# Side-chain swaps in a minibinder for a tobacco MATH domain protein

The target is MATH domain and coiled-coil domain-containing protein At3g58250-like isoform X1, from Nicotiana tomentosiformis.

Target sequence, possibly a single domain: MYLVLKIHQICRNIKLKKFSTHKDKILVSPLSIFNEFWGSYLMKFESFYKLSENGIDMYESNEFEACGYKWKLIIYPNGDDNIEGNDYISVYLAIANDSSLPGGWEANAVFSFFLFNHLCENYLVIRGQVLRFHKVKSKWGFSKFISHKALKEQSDGYLVDDSIIIGAEVFVVKSQ

Starting minibinder: MKRFKVKKVAEIDPENGPTAEQEIIVEDDTPETRKEVAEQIKKSAKKAQGVDNAKVTLKFEEIN

Modelled complex:
Amino acid sequence: MYLVLKIHQICRNIKLKKFSTHKDKILVSPLSIFNEFWGSYLMKFESFYKLSENGIDMYESNEFEACGYKWKLIIYPNGDDNIEGNDYISVYLAIANDSSLPGGWEANAVFSFFLFNHLCENYLVIRGQVLRFHKVKSKWGFSKFISHKALKEQSDGYLVDDSIIIGAEVFVVKSQ
Amino acid sequence: MKRFKVKKVAEIDPENGPTAEQEIIVEDDTPETRKEVAEQIKKSAKKAQGVDNAKVTLKFEEIN
Repeated sequence: MYLVLKIHQICRNIKLKKFSTHKDKILVSPLSIFNEFWGSYLMKFESFYKLSENGIDMYESNEFEACGYKWKLIIYPNGDDNIEGNDYISVYLAIANDSSLPGGWEANAVFSFFLFNHLCENYLVIRGQVLRFHKVKSKWGFSKFISHKALKEQSDGYLVDDSIIIGAEVFVVKSQ
Repeated sequence: MKRFKVKKVAEIDPENGPTAEQEIIVEDDTPETRKEVAEQIKKSAKKAQGVDNAKVTLKFEEIN
């Protein structure tokens, strides 16, 4: 069974927890599940488009643990400016505790991002290849995770009452 | 009535490997249904990730 199905089952039962962000009117509800070989993180934005309306160019999630590393999700509500401007939402996975890691650290990880579809009760899964995280390149992701056009399309089912659910899963492979 | 779970995969970047994956439920496995699902996925990949003419793979699995 894919880990996506486990995350889907848990996501259907998420109860909201309020967390303060840099802006008090942004509500995010995180959920993390992990073991020694795998980790996942889900967050529900209650008012996703208020991020950009309030001038938030980048949102960093809480840290979550996977495979002996601490990670964070980084979301650019209007893109990270290195590709095509504000047509897209960009999502990245980053090592969150590199200053606590020994010199020469590296993590070879396979990761996926998820966007919950409320109409289909399943996920859009953006699956990547094995990528090497290290001190010089500790952030990887997709600059074109989803366009605003697709996210705002009511019949597509990703955005409901200005809320979305974004997640990630991470597997770290043994480094050679 | 037979139902099928369809795993649909669209290649976002053929060189670097990101794929978009989804599952849907359909009521038959016919050439017409396969064509309609593939065209829907291509349109979705263009709208969502800006990919023109994404390569689409479909896998049908019958369910009860």

All structures and effects here come from a prediction model, and real binding may differ.

## 1. Ala48→Tyr

How does the starting design, our first template, respond to Ala48→Tyr in its helix? The swap is predicted to diminish binding sharply. Ala48 forms a backbone-to-backbone hydrogen bond with the target's Ser147, whereas the tyrosine design has no reliable docking position. Such close backbones probably leave too little room for a ring.

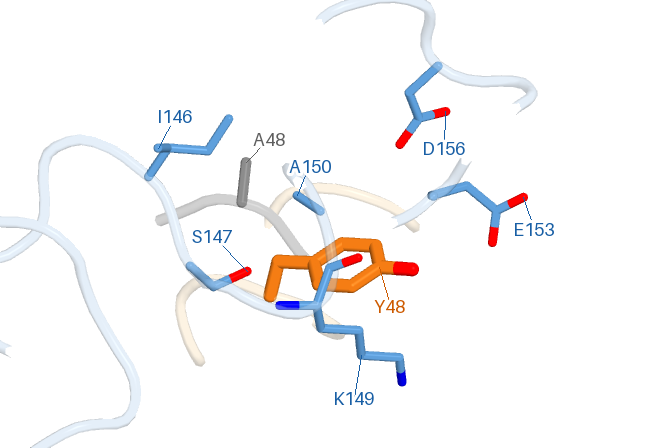
Ala48→Tyr is overlaid on the template's pose near target Ile146, Ser147 and Ala150, with the old side chain gray, the new one orange and target residues blue. Throughout, dashed lines are the polar contacts of just the one model drawn; the text goes by what most predictions agree on, which may be fewer bonds.

## 2. Gln22→Phe + Lys47→Asn + Gln49→Asn

What happens with Gln22→Phe in the second strand, plus Lys47→Asn + Gln49→Asn in the helix? This design ranks far worse. In the template, Gln22 rests on target Leu124 and hydrogen-bonds to Tyr158, while Gln49 bonds to the target's Phe145 backbone. The binder's Lys47 lies against target Lys149 and Ala150, bonds through its backbone to Ser147 and forms a salt bridge with Asp156. The variant cannot be placed with confidence, and no single swap can be blamed.

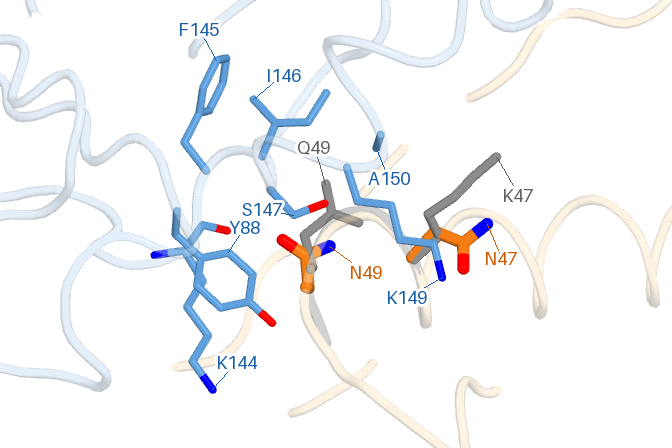
Lys47→Asn and Gln49→Asn are overlaid on the template's pose beside target Phe145, Ser147, Lys149 and Ala150.

## 3. Glu15→Arg

Does reversing a loop charge with Glu15→Arg matter? Predicted affinity is about the same, and the template stays. Glu15 only grazes the target's Gln129, and arginine makes no lasting contact, so this charge seems unimportant.

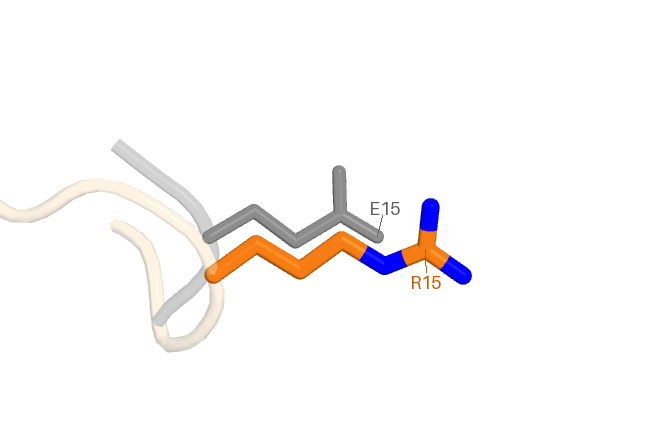
Glu15→Arg is shown with no target residue near enough to draw.

## 4. Gly50→Met

What about Gly50→Met, in the loop after the helix? It is greatly inferior by the score. Gly50 merely brushes target Tyr88, yet the methionine design finds no convincing pose. Glycine can adopt backbone angles that strain other residues, so this turn may need it, or may simply lack space.

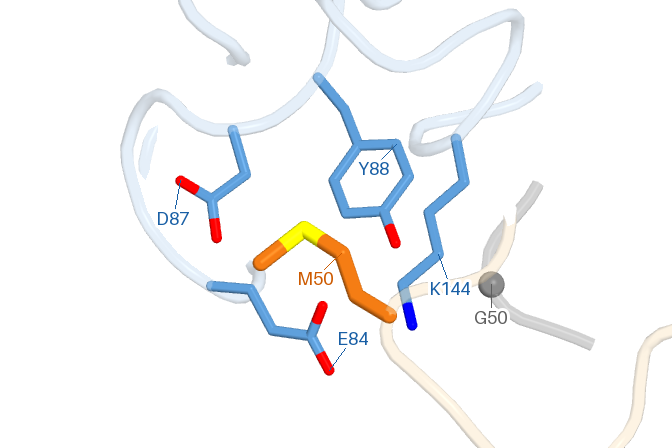
Gly50→Met is overlaid on the template's pose near target Asp87, Tyr88 and Lys144.

## 5. Glu15→Arg + Ala20→Arg + Glu21→Leu

How do Glu15→Arg + Ala20→Arg + Glu21→Leu fare together? Predicted affinity decreases steeply. In the template's second strand, Ala20 lightly touches target Leu124, Val125 and Ile126, while Glu21 pairs its backbone with target Val125 and forms a salt bridge with Arg127. The variant's placement is uncertain. Since Glu15→Arg alone is neutral, suspicion falls on the strand swaps, which this design cannot separate.

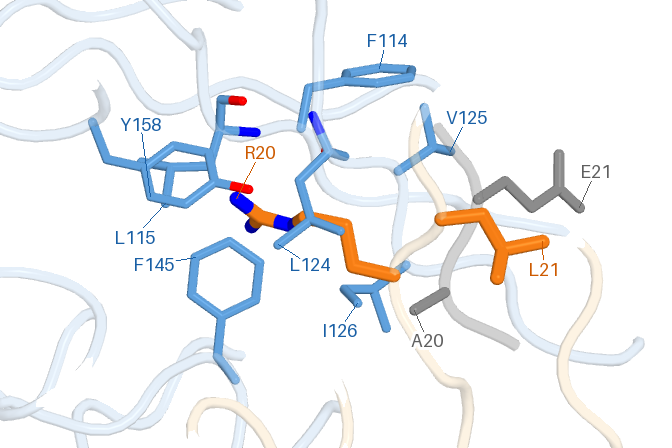
Ala20→Arg and Glu21→Leu are overlaid on the template's pose by target Leu124, Val125 and Ile126.

## 6. Pro18→Val

What does Pro18→Val do at the start of the second strand? It is predicted to boost binding greatly, and this design becomes the template. Both residues lean on the target's Phe142, so no new partner explains the gain. Valine favors strands and has the backbone NH that proline lacks, so it may steady the segment where the binder's Thr19 pairs with target Arg127.

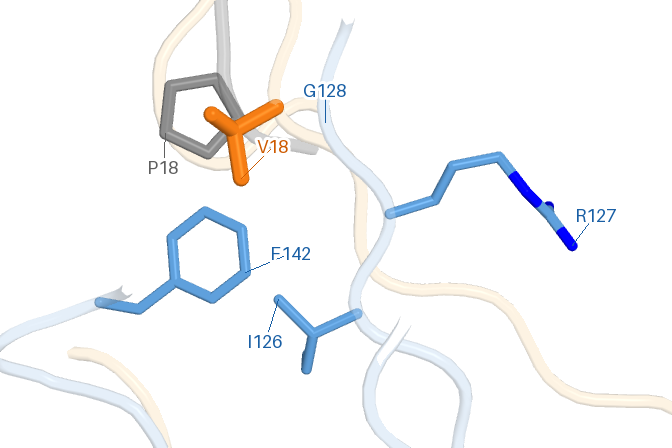
Pro18→Val is shown with target Ile126, Arg127, Gly128 and Phe142.

## 7. Glu21→Phe

Is Glu21→Phe an advantage further along that strand? The design ranks worse, so the template stands. Phenylalanine keeps the backbone bond to target Val125 and lies against Val125 and Arg127, but the salt bridge to Arg127 disappears. A greasy ring appears to suit this spot less well than a flexible polar side chain.

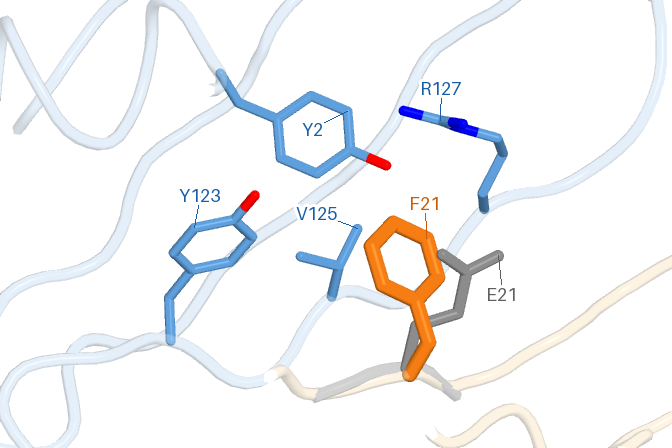
Glu21→Phe is shown beside target Tyr123, Val125 and Arg127.

## 8. Ser44→Ile

How does the helix take Ser44→Ile? Its rank is essentially unchanged, and the swap is not kept. Ser44 has no regular partner, whereas isoleucine reaches target Leu124, and the binder's Gln22 gains contact with target Asn122. Extra contact need not bring a predicted benefit.

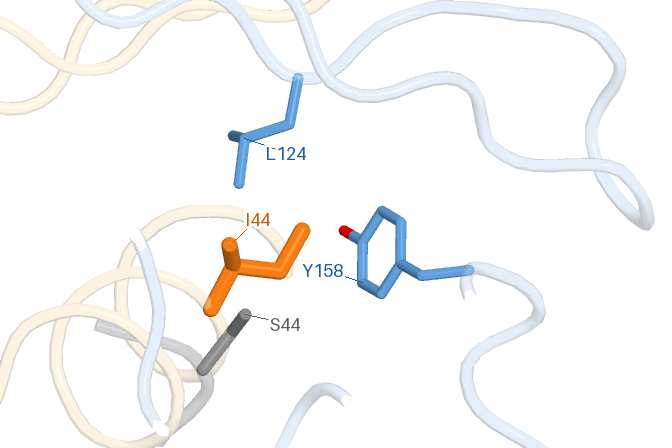
Ser44→Ile is shown with target Leu124 and Tyr158.

## 9. Gln49→Arg

What follows from Gln49→Arg at the end of the helix? Predicted affinity decreases. Arginine settles against target Ile126 and Phe145 but does not reproduce glutamine's hydrogen bond to the Phe145 backbone. That bond seems to be worth more than the added packing.

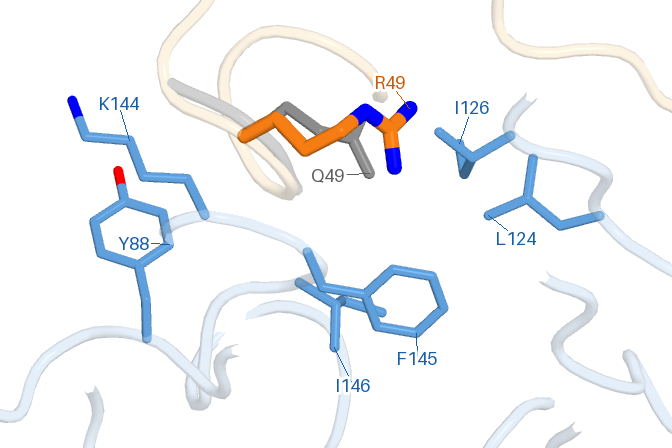
Gln49→Arg is shown among target Ile126, Lys144, Phe145 and Ile146.

## 10. Ile41→Met

Does Ile41→Met, earlier in the helix, make a difference? The design is superior by the score and becomes the template, retaining Val18. Neither side chain holds a contact with the target, so the interface offers no explanation. Methionine might fit the binder's own fold better.

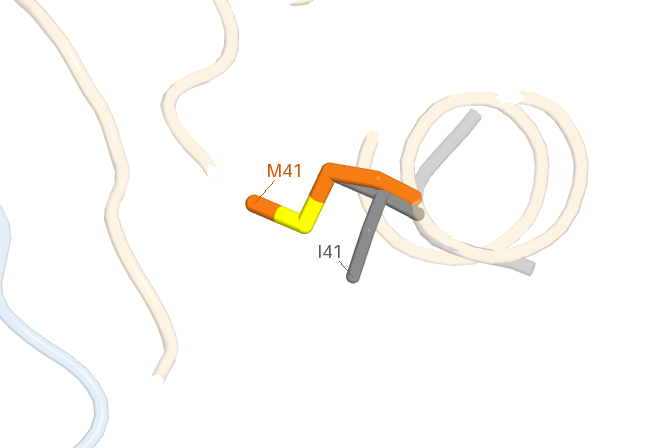
Ile41→Met is shown with no target residue within drawing range.

## 11. Lys5→Phe + Glu23→Asp + Gln49→Tyr

Where does Lys5→Phe + Glu23→Asp + Gln49→Tyr land? It ranks worse than the template. Binder position 5 stays clear of the target, and Asp23 preserves Glu23's backbone bond to target Asn122. Tyr49 gives up the Phe145 hydrogen bond to lie against target Leu124, Ile126 and Phe145, while the binder's Ile12 also meets Ile126. The lost bond is a plausible cause, though the swaps are not tested separately.

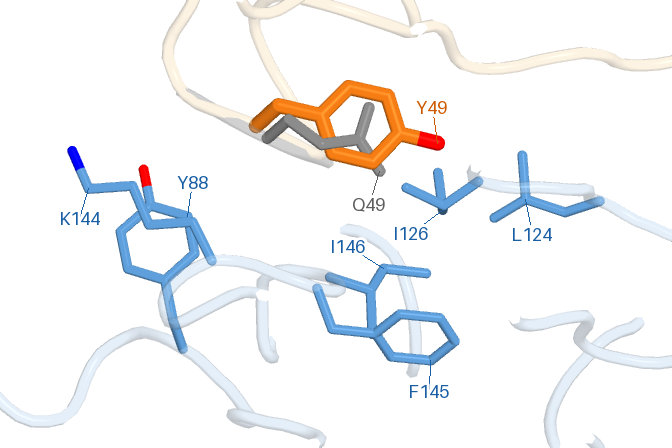
Gln49→Tyr is shown with target Leu124, Ile126, Phe145 and Ile146.

## 12. Ala20→Trp

What comes of Ala20→Trp in the second strand? Binding is predicted to diminish greatly. Where alanine hardly touches the target, tryptophan presses on Leu124, Ile126 and Ile146. The binder also gains contacts from Val18 to target Ile126, from Lys47 to Glu153 and from Gln49 to the Lys144 backbone. These shifts suggest that the large ring forces the binder into a less favorable seat.

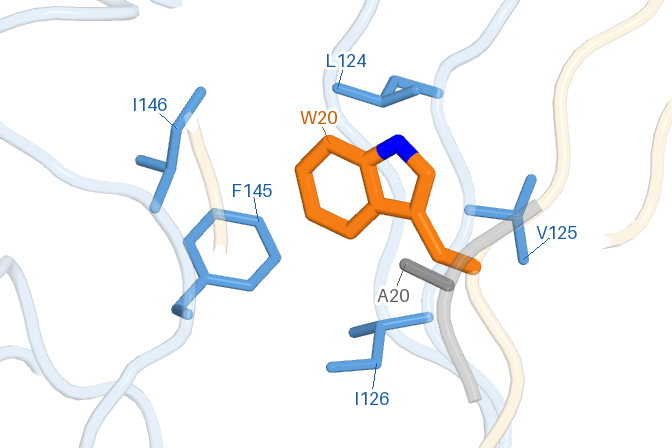
Ala20→Trp is shown with target Leu124, Ile126, Phe145 and Ile146.

## 13. Gln49→Ile

How does a branched side chain do, with Gln49→Ile? It is inferior by the score. Isoleucine cannot supply glutamine's hydrogen bond and only skims target Tyr88, Ile126, Lys144 and Phe145. The binder's Lys47 gains contact with target Glu153, while its Gln22 leaves target Leu124.

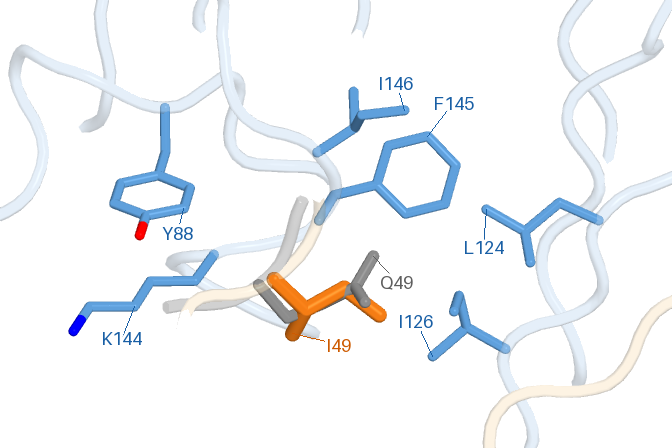
Gln49→Ile is shown near target Tyr88, Ile126, Lys144 and Phe145.

## 14. Gln49→Leu

And what of Gln49→Leu? Predicted affinity decreases here too. Leucine rests on target Ile126 without bonding to Phe145. The binder's Lys47 gains a salt bridge with target Glu153, but Gln22 loses target Leu124 and Glu23 loses its bond to target Asn122. Arginine, tyrosine, isoleucine and leucine at position 49 all forfeit the Phe145 bond, suggesting that it helps seat the binder.

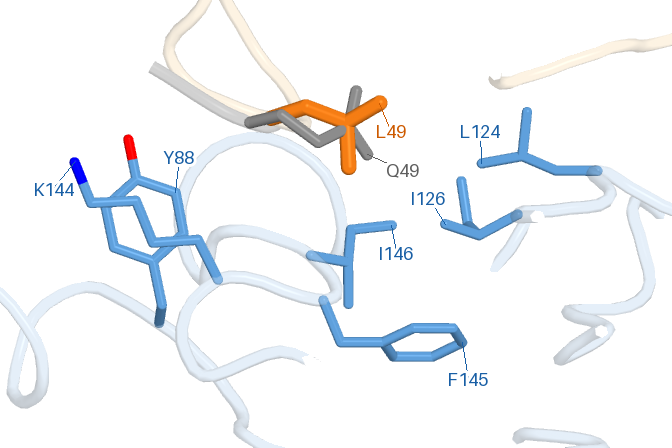
Gln49→Leu is shown near target Leu124, Ile126 and Phe145.

## 15. Glu21→Gln

What happens when Glu21→Gln removes a charge from the strand? The design ranks about level, and Glu21 stays. The backbone bond to target Val125 survives, the Arg127 salt bridge goes, and the binder's Asn16 gains a backbone bond to target Gln129. The bridge therefore looks dispensable, and the cost of phenylalanine here more likely reflects its bulk or hydrophobicity.

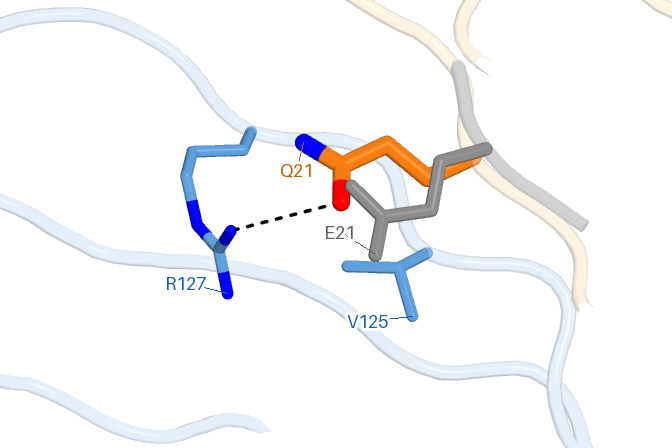
Glu21→Gln is shown with target Val125 and Arg127.

## 16. Lys5→Glu

Does Lys5→Glu in the first strand shift the result? Predicted affinity holds roughly steady, leaving the template as it is. Neither residue consistently engages the target, which fits an indifference to charge here.

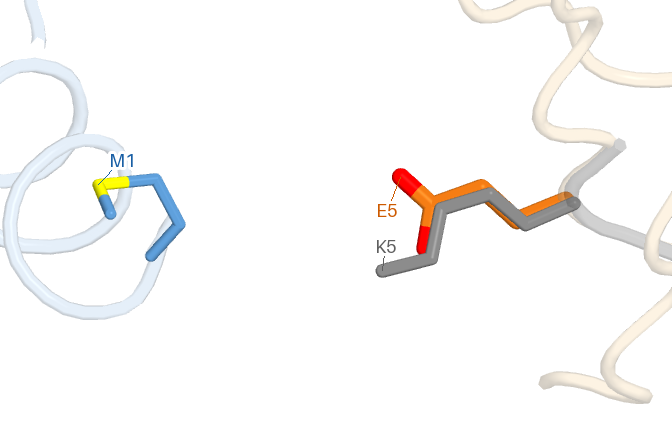
Lys5→Glu is shown with target Met1.

## 17. Ala48→Val

How does the modest enlargement Ala48→Val play out? It is predicted to diminish binding. Valine keeps the backbone bond to target Ser147 and adds packing on Ile146 and Ala150. However, the binder's Gln49 loses its bond to target Phe145, and its Gln22 slips off target Leu124. Together with the larger setback for tyrosine, this suggests that bulk here displaces the helix.

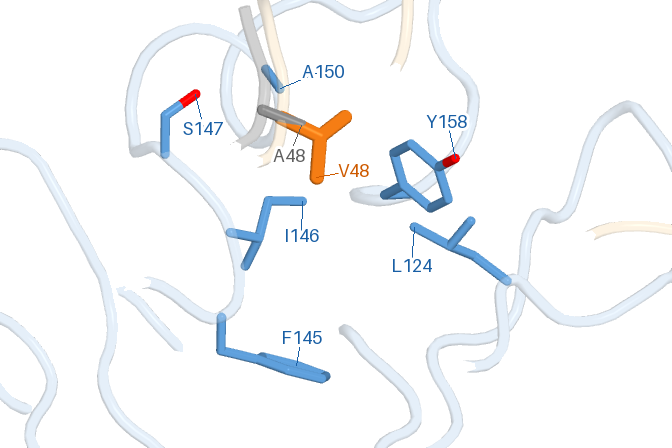
Ala48→Val is shown among target Phe145, Ile146, Ser147 and Ala150.

## 18. Ala20→Glu

What is the effect of Ala20→Glu? The design ranks far worse. Alanine sits lightly by target Leu124, Val125 and Ile126, but glutamate yields no dependable pose. Burying a charge there would be costly, yet uncharged tryptophan also does badly, as does the design containing Arg20. Limited space is the simplest shared explanation.

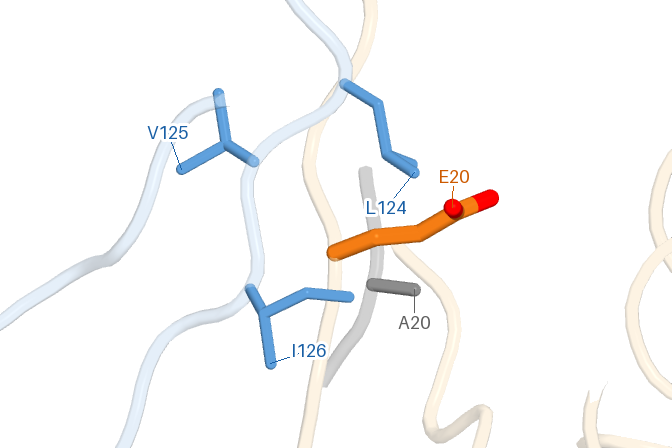
Ala20→Glu is overlaid on the template's pose beside target Leu124, Val125 and Ile126.

## 19. Lys8→Arg + Ser44→Ile + Ala45→Val

What results from Lys8→Arg in the first strand, plus Ser44→Ile + Ala45→Val in the helix? Predicted affinity increases, and all three swaps are kept. Binder positions 8 and 45 have no stable target contact before or after, and Ile44 only brushes target Leu124 and Tyr158. The binder's Ile12 gains packing on target Ile126, while its Gln22 leaves Leu124. Ser44→Ile alone was neutral on an earlier template, so the credit cannot be assigned.

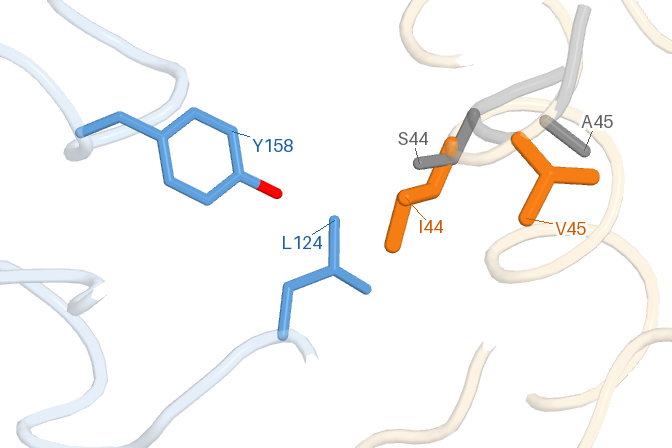
Ser44→Ile and Ala45→Val are shown with target Leu124 and Tyr158.

## What this target wants from a binder

The best design carries Lys8→Arg + Pro18→Val + Ile41→Met + Ser44→Ile + Ala45→Val. It ranks far better than the start, and its interface is predicted with confidence.

Final minibinder: MKRFKVKRVAEIDPENGVTAEQEIIVEDDTPETRKEVAEQMKKIVKKAQGVDNAKVTLKFEEIN

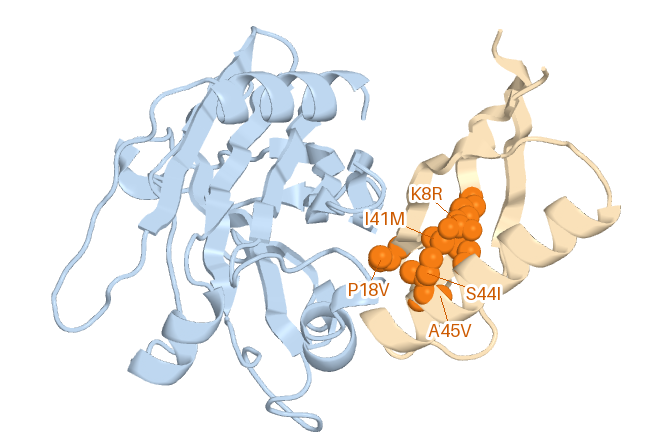
The final complex shows the target in pale blue and the binder in pale orange, with side chains that differ from the start as orange spheres.

The predictions favor a binder anchored largely by backbone hydrogen bonds. Its Thr19, Glu21 and Glu23 bond to target Arg127, Val125 and Asn122, respectively, and its Asn16 to target Gln129. They favor valine over proline at binder position 18, against target Phe142, and a flexible polar residue at 21, where glutamate and glutamine both serve. The binder's Ile12 adds a hydrophobic contact with target Ile126.

At the end of the binder's helix, Lys47 and Ala48 bond to target Ser147, and Lys47 also pairs with target Asp156, although that lysine is never swapped alone. The predictions favor glutamine at 49 for reaching the target's Phe145 backbone, and small residues at Ala20, Ala48 and Gly50. Binder positions 5 and 15 tolerate charge reversal, and swaps with no direct contact, such as Ile41→Met, can still help.

The modelled results argue against enlarging the small residues, putting phenylalanine at 21, or trading Gln49's hydrogen bond for packing, even when the swap adds contacts.